# Side-chain replacements in a nanobody designed against RlpA

The target was the probable endolytic peptidoglycan transglycosylase RlpA from Myxococcota.

Target sequence: MSQRARASRAILALLLAIAACSSPAKPPTKKPPPKAWSGTQTGLATWYGGKHHGGPTASGERFDKRALTAAHRTLKMQTRVRVTNKKNGRSVIVRINDRGPFGNAKRIIDVSEKAAEVLDMIEAGVVPVTVEIIK

Starting nanobody, numbered sequentially along the chain: QVQLVESGGGLVQSGDSLRLSCTASGRSIEDYGVGWYRQAPGKRRELVADIITDDDIKYADSVKGRFTISRDNTKDTVYLQMNSLKPEDTAVYYCNAKQTIRGPQYWGKGTQVTVSS

The predicted pose of the binder on its target:
């Protein structure tokens, strides 16, 4: 199953929430994926914590707040990325296992609580990052 | 946690317009994808419109061309503009917020829309 098909299926699961409105594409055509396909993407990171723990993810894994994982809107599941906090230079390698974050489009990645601890971003909540595909 | 309050419902005639508002408190609305759902008497709750990001908006087939969802982050509010209302649009309308596709969802208490023929 292609990466875009997985994203569509993840959105389709949200589509029990949004499925009936997945007909005609919203004009204008959807923008190309973020710069993640160029190998490096810049934007904002958020983190999601204990209330998500044990809940489902788009990959079929359960969210484990202690695992080094993240949500990304378009990257292929199991892609490994280095997330670097531009404010302090800290970085962490995470595995993409979920789809999101939703809301503000400038937010490009939503990291686990453990990853946020490594990045020293728990109290800040939202930090500027680079996201670099590992390989 | 985010709390959501819907407003703007009421009784209107067929062909009228209404604008529903969903205002967030506790957390900023920009942290969430936001959707409008409705539940008519005797029917299951259904998605009406969803704004996942500013660039990713979906509508139910039954409302396309008549309803518009929009977001105003400075007011922590998501709107549903409902034009050309029909009796079959009569329902309780609920606002929903989520941060990820499968994560926790947060719901408002709903606002009644009644469209007379």
């Amino acid at each position: 199953m292609s990466q875009r098909a997985r994203a569509s299926r993840a959105i389709l699961a949200l589509l029990l929430a949004i499925a009936a409105c997945s007909s005609p594409a919203k004009p204008p055509t959807k923008k190309p994926p973020p710069k993640a396909w160029s190998g490096t993407q810049t934007g904002l990171a958020t983190w999601y914590g204990g209330k998500h723990h044990g809940g489902p993810t788009a990959s079929g894994e359960r969210f484990d707040k202690r695992a080094l994982t993240a949500a990304h809107r378009t990257l292929k599941m199991q892609t490994r990325v280095r997330v670097t906090n531009k404010k302090n230079g800290r970085s962490v390698i995470v595995r993409i296992n979920d789809r999101g974050p939703f809301g503000n489009a400038k937010r490009i990645i939503d990291v686990s609580e453990k990853a946020a601890e490594v990045l020293d971003m728990i109290e800040a909540g939202v930090v500027p990052v680079t996201v670099e595909i590992i390989k | 946690q985010v709390q959501l309050v819907e407003s703007g419902g009421g009784l209107v005639q067929s062909g009228d317009s209404l604008r529903l508002s969903c205002t967030a408190s506790g957390r900023s609305i920009e942290d969430y994808g936001v959707g409008w759902y409705r539940q008519a008497p005797g029917k299951r709750r259904e998605l009406v419109a969803d704004i996942i990001t500013d660039d990713d908006i979906k509508y139910a087939d039954s409302v396309k061309g008549r309803f518009t969802i929009s977001r105003d982050n400075t007011k922590d509010t998501v709107y549903l503009q409902m034009n050309s209302l029909k009796p079959e649009d009569t329902a309780v309308y609920y606002c929903n917020a989520k941060q990820t596709i499968r994560g926790p969802q947060y719901w408002g208490k709903g606002t009644q829309v009644t469209v007379s023929s």

Nothing was measured in a laboratory, so every structure and effect here is a computed prediction.

## Trial 1

Ile52Leu in CDR2 and Gln99Tyr in CDR3 were together predicted to weaken binding. Ile52 had rested against the target's Phe102 and formed a main-chain hydrogen bond with its Gly103, while Gln99 had formed one with Phe102. The variant could not be placed reliably, and neither replacement could be blamed individually. The starting design remained the template, the design on which replacements were made.

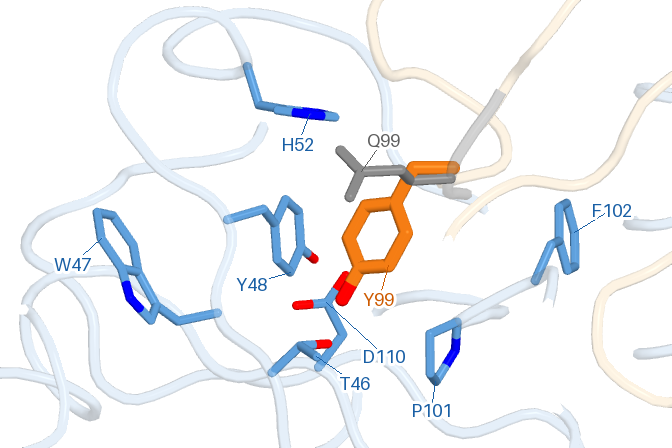
Gln99Tyr overlaid on the earlier pose near the target's Pro101 and Phe102, with the old side chain gray, the new one orange and target residues blue. Dashes in these pictures mark polar contacts in a single prediction; the text goes by what most predictions agree on, which may be fewer bonds.

## Trial 2

With Gly33Asp in CDR1 and Arg102Asn in CDR3, predicted affinity decreased sharply. Gly33 had grazed the target's Phe102 and Gly103, and Arg102 had lain along its Pro56 and Thr57. A charged side chain may not have fitted in place of glycine, or asparagine may have been too short, but the modelled pose was too uncertain to tell. Both were discarded.

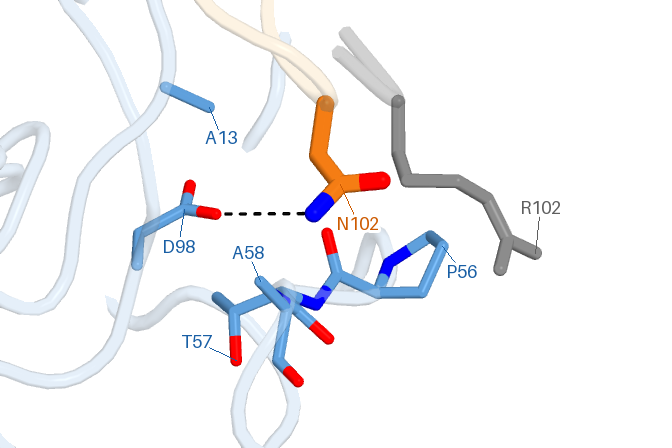
Arg102Asn with the target's Pro56, Thr57 and Ala58.

## Trial 3

Arg27Tyr in CDR1 and Lys58Ser in CDR2 were predicted to diminish binding. Arg27 had sat near a like charge, the target's Lys51, and Lys58 had made no lasting contact. Removing a possible repulsion would ordinarily help, so these contacts did not explain the loss. No dependable pose emerged, and the template stood.

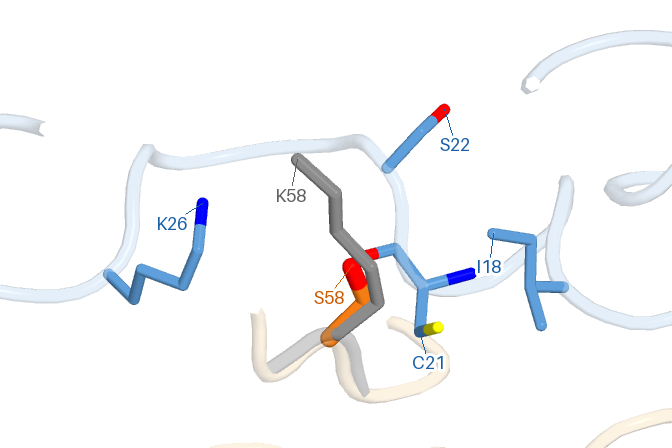
Lys58Ser overlaid on the earlier pose, with the target's Cys21, Ser22 and Lys26.

## Trial 4

Gln99Val alone was predicted to weaken binding greatly and was dropped. The glutamine's hydrogen bond to the target's Phe102 had used backbone atoms, which valine also has, yet the variant found no convincing placement. Since tyrosine had also appeared here in a weaker variant, glutamine may have helped to shape CDR3.

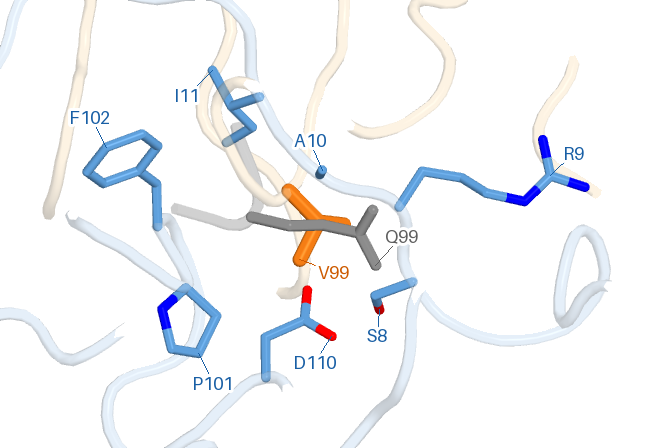
Gln99Val with the target's Pro101, Phe102 and Asp110.

## Trial 5

The Thr100Trp variant, altered in CDR3, was predicted to bind more weakly. Threonine had nestled against the target's Tyr48. Tryptophan offers a broad aromatic face, but its rigid bulk may have fitted poorly, an inference that the uncertain pose could not confirm. Threonine stayed in the template.

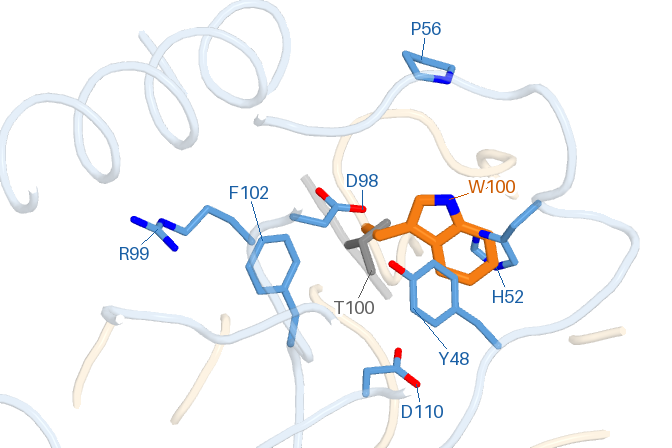
Thr100Trp overlaid on the earlier pose, with the target's Tyr48, His52 and Asp110.

## Trial 6

Combining Lys58Ile with Gln99Asn brought a large decrease in predicted affinity, and neither was kept. Lys58 had lacked a stable partner, whereas Gln99 had bonded to the backbone of the target's Phe102. Asparagine retains the amide on a shorter arm, yet the binder had no trustworthy pose. This fitted a preference for glutamine, although Lys58Ile could also have contributed.

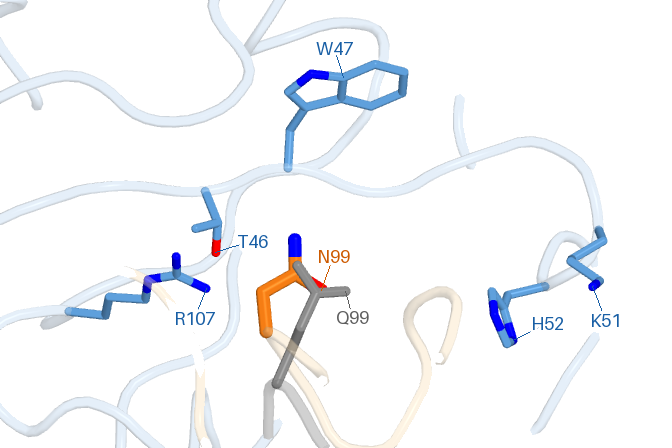
Gln99Asn with the target's Trp47, Lys51 and His52.

## Trial 7

Tyr32Ala in CDR1 and Asp56Tyr in CDR2 were predicted to diminish binding substantially. Tyr32 had only brushed the target's Phe102 and Gly103, and Asp56 its Lys30. Such faint contacts hardly explained why the pose became unreliable, though losing the ring at 32 might have unsettled the binder's loops. The template was unchanged.

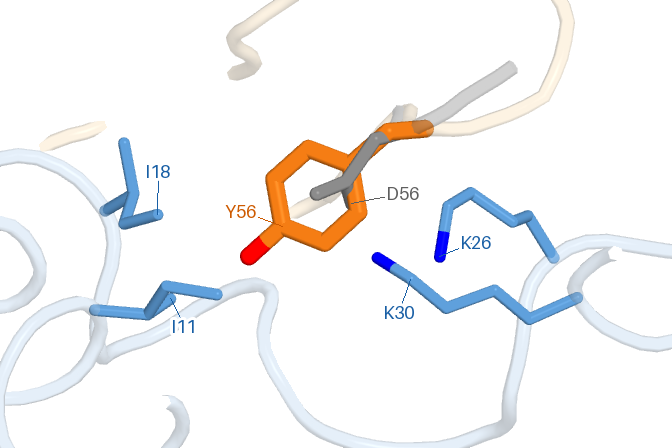
Asp56Tyr overlaid on the earlier pose, with the target's Lys26 and Lys30.

## Trial 8

Asp54Glu in CDR2 and Ile101Leu in CDR3 were predicted to strengthen binding greatly. Asp54 had scarcely reached the target's Gly103. In a shifted pose, the longer Glu54 lay against the target's Ala105 and hydrogen-bonded to its backbone. Leu101 preserved the isoleucine's contacts with the target's Ala58, Arg99 and Phe102, including the main-chain hydrogen bond to Arg99.

Glutamate's added reach offered one explanation, but leucine's different branching might also have improved the fit. Neither was tried alone, and both entered the template.

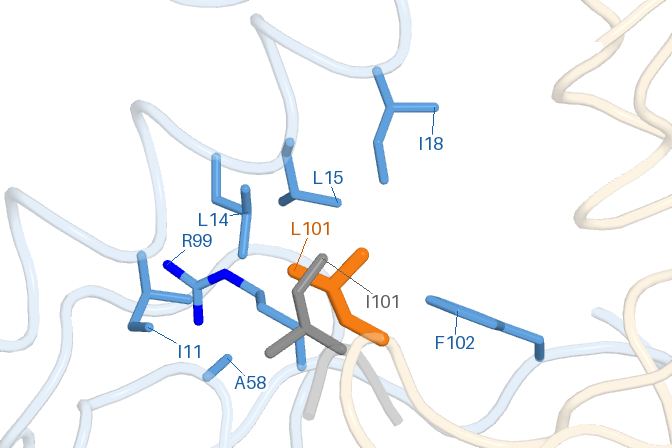
Ile101Leu with the target's Ala58, Arg99 and Phe102.

## Trial 9

Thr100Arg was predicted to boost binding and was carried forward. Threonine had leaned on the target's Tyr48. With a shift in pose, arginine kept that contact, lay against the target's His52 and hydrogen-bonded to it, and formed a salt bridge with its Asp110. A flexible chain ending in a positive, hydrogen-donating group apparently suited this mixed aromatic and acidic site better than small threonine or bulky, neutral tryptophan.

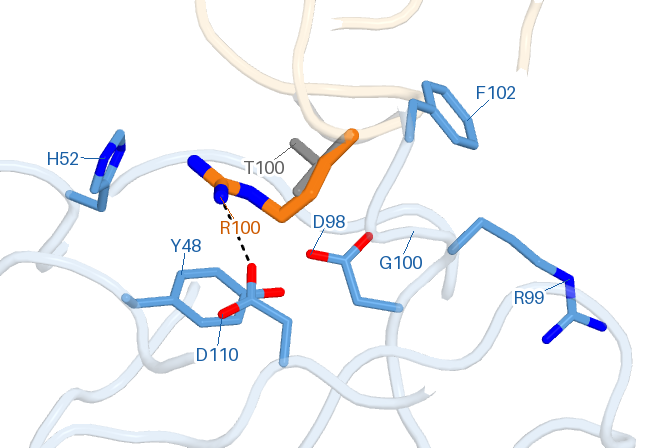
Thr100Arg, with the old binder overlaid on the new pose, among the target's Tyr48, His52 and Asp110.

## Trial 10

Predicted affinity decreased steeply with Asp56Thr and Arg100Asn. Neither residue at 56 held a persistent contact. The pose moved, and Asn100 only skimmed the target's Tyr48, His52, Asp110 and their neighbors, without the arginine's hydrogen bond or salt bridge. Those losses were the likelier cause, though the replacements were not separated. Both were set aside.

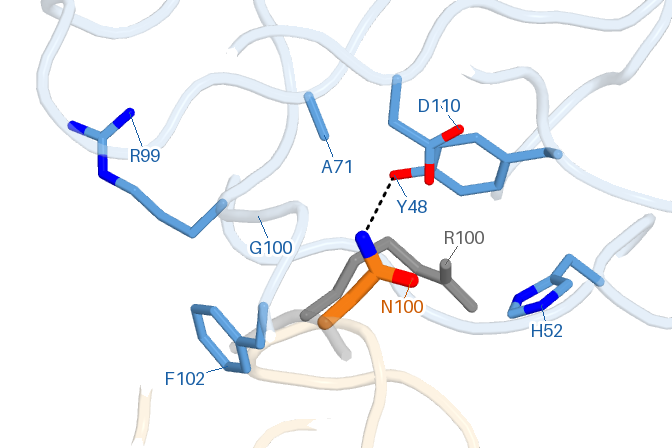
Arg100Asn with the target's Tyr48, His52 and Asp110.

## Trial 11

On its own, Arg100Ser was predicted to make the nanobody bind far more weakly. In the adjusted pose, serine made only glancing contact with the target's Asp98, Arg99, Gly100 and Phe102, and the interactions with its Tyr48, His52 and Asp110 were gone. A small polar group seemed unable to substitute for length and charge, so arginine stayed.

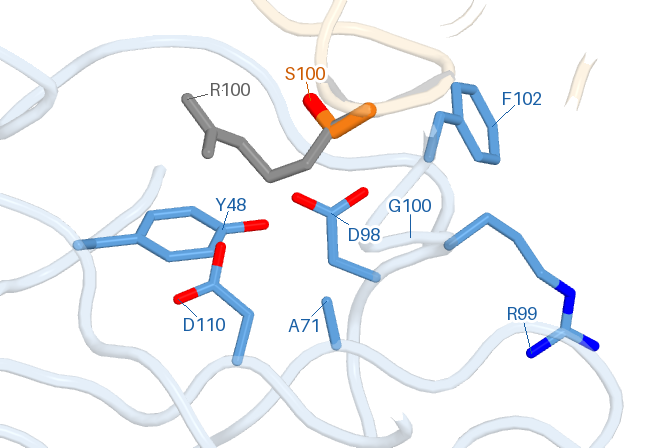
Arg100Ser with the target's Tyr48, Arg99 and Asp110.

## Trial 12

Two CDR3 replacements, Lys98Asn and Arg100Gln, were predicted to weaken binding severely. Lys98 had pressed against the target's Phe102, and Arg100 had paired with its Asp110. Asparagine offers less hydrocarbon to an aromatic ring, and neutral glutamine cannot form a salt bridge. Either could have mattered, but no credible pose was obtained, and the template stood.

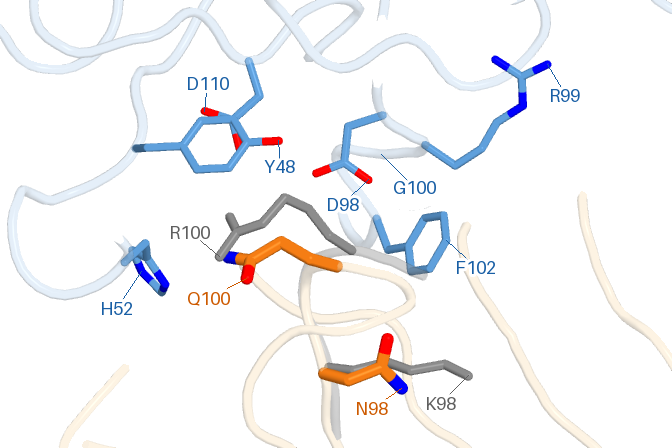
Arg100Gln and Lys98Asn overlaid on the earlier pose, with the target's Tyr48, Phe102 and Asp110.

## Trial 13

Thr53Val in CDR2 with Arg100Pro gave a large decrease in predicted affinity. Thr53 had fitted against the target's Arg73, Gly103 and Ala105, and valine keeps its shape but lacks its hydroxyl. Proline cannot reproduce arginine's bonds to the target's His52 and Asp110, and it also constrains the backbone. The pose was undetermined and the blame could not be divided, so both were dropped.

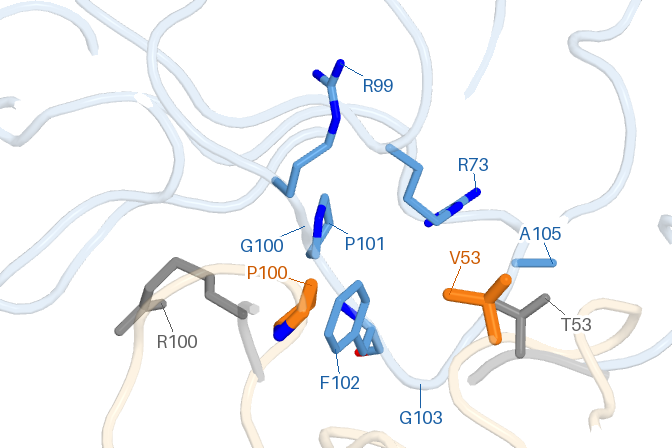
Arg100Pro and Thr53Val overlaid on the earlier pose, with the target's Arg73, Phe102 and Ala105.

## Trial 14

Tyr32Met was predicted to diminish binding greatly and was not retained. Tyrosine had lightly touched the target's Phe102 and Gly103, whereas methionine kept no regular contact and the nanobody adopted a different pose. Taken with the earlier alanine variant, this suggested that the ring supported the binding loops more than it gripped the target.

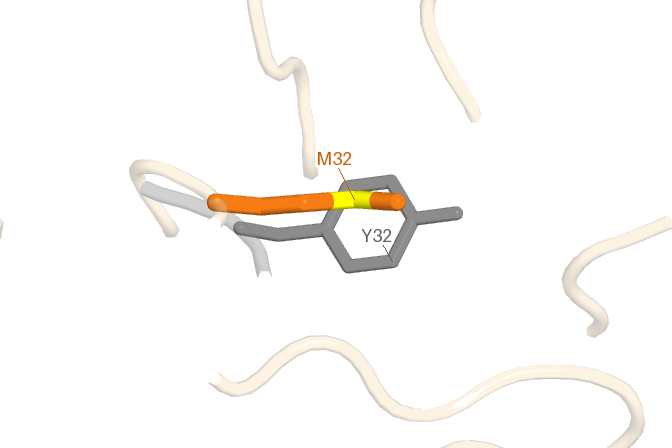
Tyr32Met, with the old binder overlaid on the new pose and no target residue near enough to draw.

## Trial 15

Predicted affinity increased with Tyr32Phe and Arg102Glu, and both joined the template. Phe32 preserved the ring and its faint contact with the target's Phe102 and Gly103. Despite the reversed charge, Glu102 lay along the target's Pro56, Thr57 and Ala58 as arginine had, suggesting that this patch did not need a positive partner.

The pose shifted, and the binder's Glu30 gained close contact with the target's Asn104 and Arg107, plus a salt bridge to the latter. These interactions, present in part in the starting design, may have explained the gain, but neither replacement could be credited alone.

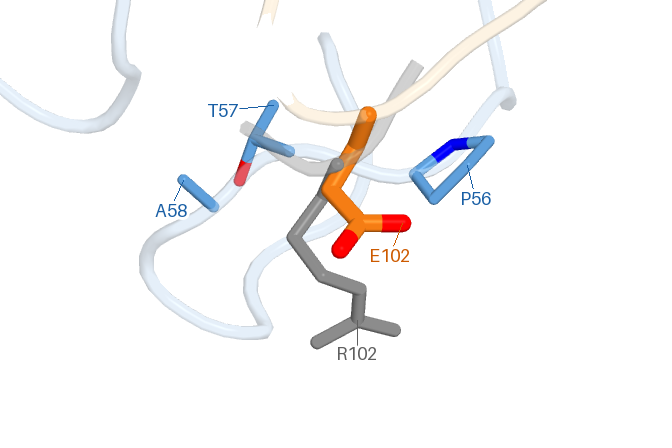
Arg102Glu with the target's Pro56, Thr57 and Ala58.

## Trial 16

The Arg100Lys variant was predicted to bind more weakly, and arginine was retained. Lysine preserved the salt bridge with the target's Asp110 and the contacts with its Tyr48 and Ala71, but lost the hydrogen bond to His52 and the close fit against Arg99. As the pose shifted, the binder's Pro104 also came away from His52. Charge thus seemed only part of the requirement, since arginine's broader tip had engaged both Asp110 and His52.

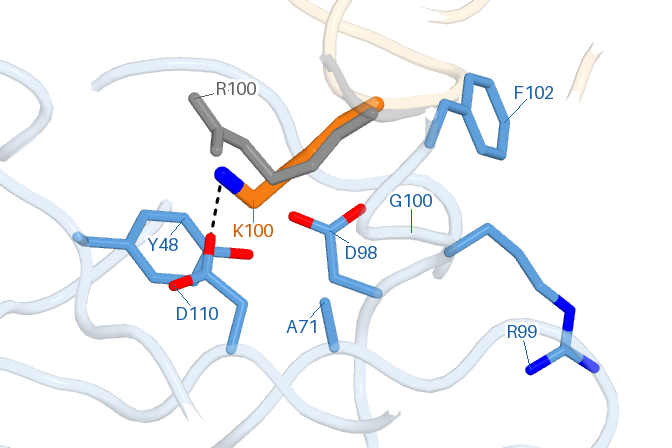
Arg100Lys, with the old binder overlaid on the new pose, among the target's Tyr48, Ala71 and Asp110.

## What the predictions favored

The best design came from trial 15 and carried Tyr32Phe, Asp54Glu, Thr100Arg, Ile101Leu and Arg102Glu. It had a confidently modelled interface and was predicted to bind far more tightly than the starting nanobody.

Final sequence: QVQLVESGGGLVQSGDSLRLSCTASGRSIEDFGVGWYRQAPGKRRELVADIITEDDIKYADSVKGRFTISRDNTKDTVYLQMNSLKPEDTAVYYCNAKQRLEGPQYWGKGTQVTVSS

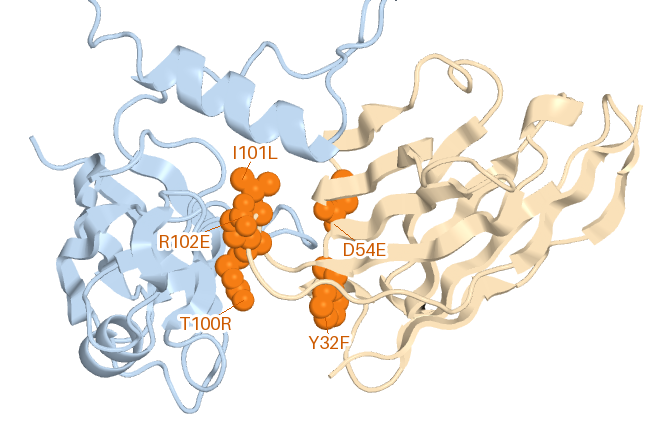
The final complex, with the target pale blue, the binder pale orange and side chains differing from the start shown as orange spheres.

The clearest preference was for arginine at binder position 100, reaching the target's Tyr48, His52 and Asp110. Around it, the predictions favored glutamine at 99, a hydrophobic leucine at 101 against the target's Ala58, Arg99 and Phe102, and glutamate at 102 along its Pro56 to Ala58. They also favored an aromatic ring at binder position 32, and glutamate at 54 reaching the backbone of the target's Ala105. The support for Leu101, Glu102 and Glu54 came only from paired replacements.

The target's Phe102 to Arg107 stretch carried much of the remaining interface. The binder's Ile52 and Lys98 offered hydrocarbon to Phe102, its Thr53 and framework Arg71 met Ala105 and Gly103 respectively, and its acidic Glu30 and Asp31 paired with Arg107.

The predictions argued against short or neutral side chains at binder position 100, and even against lysine there. They likewise disfavored replacing Gln99 or removing the ring at 32, although those side chains made little direct contact with the target.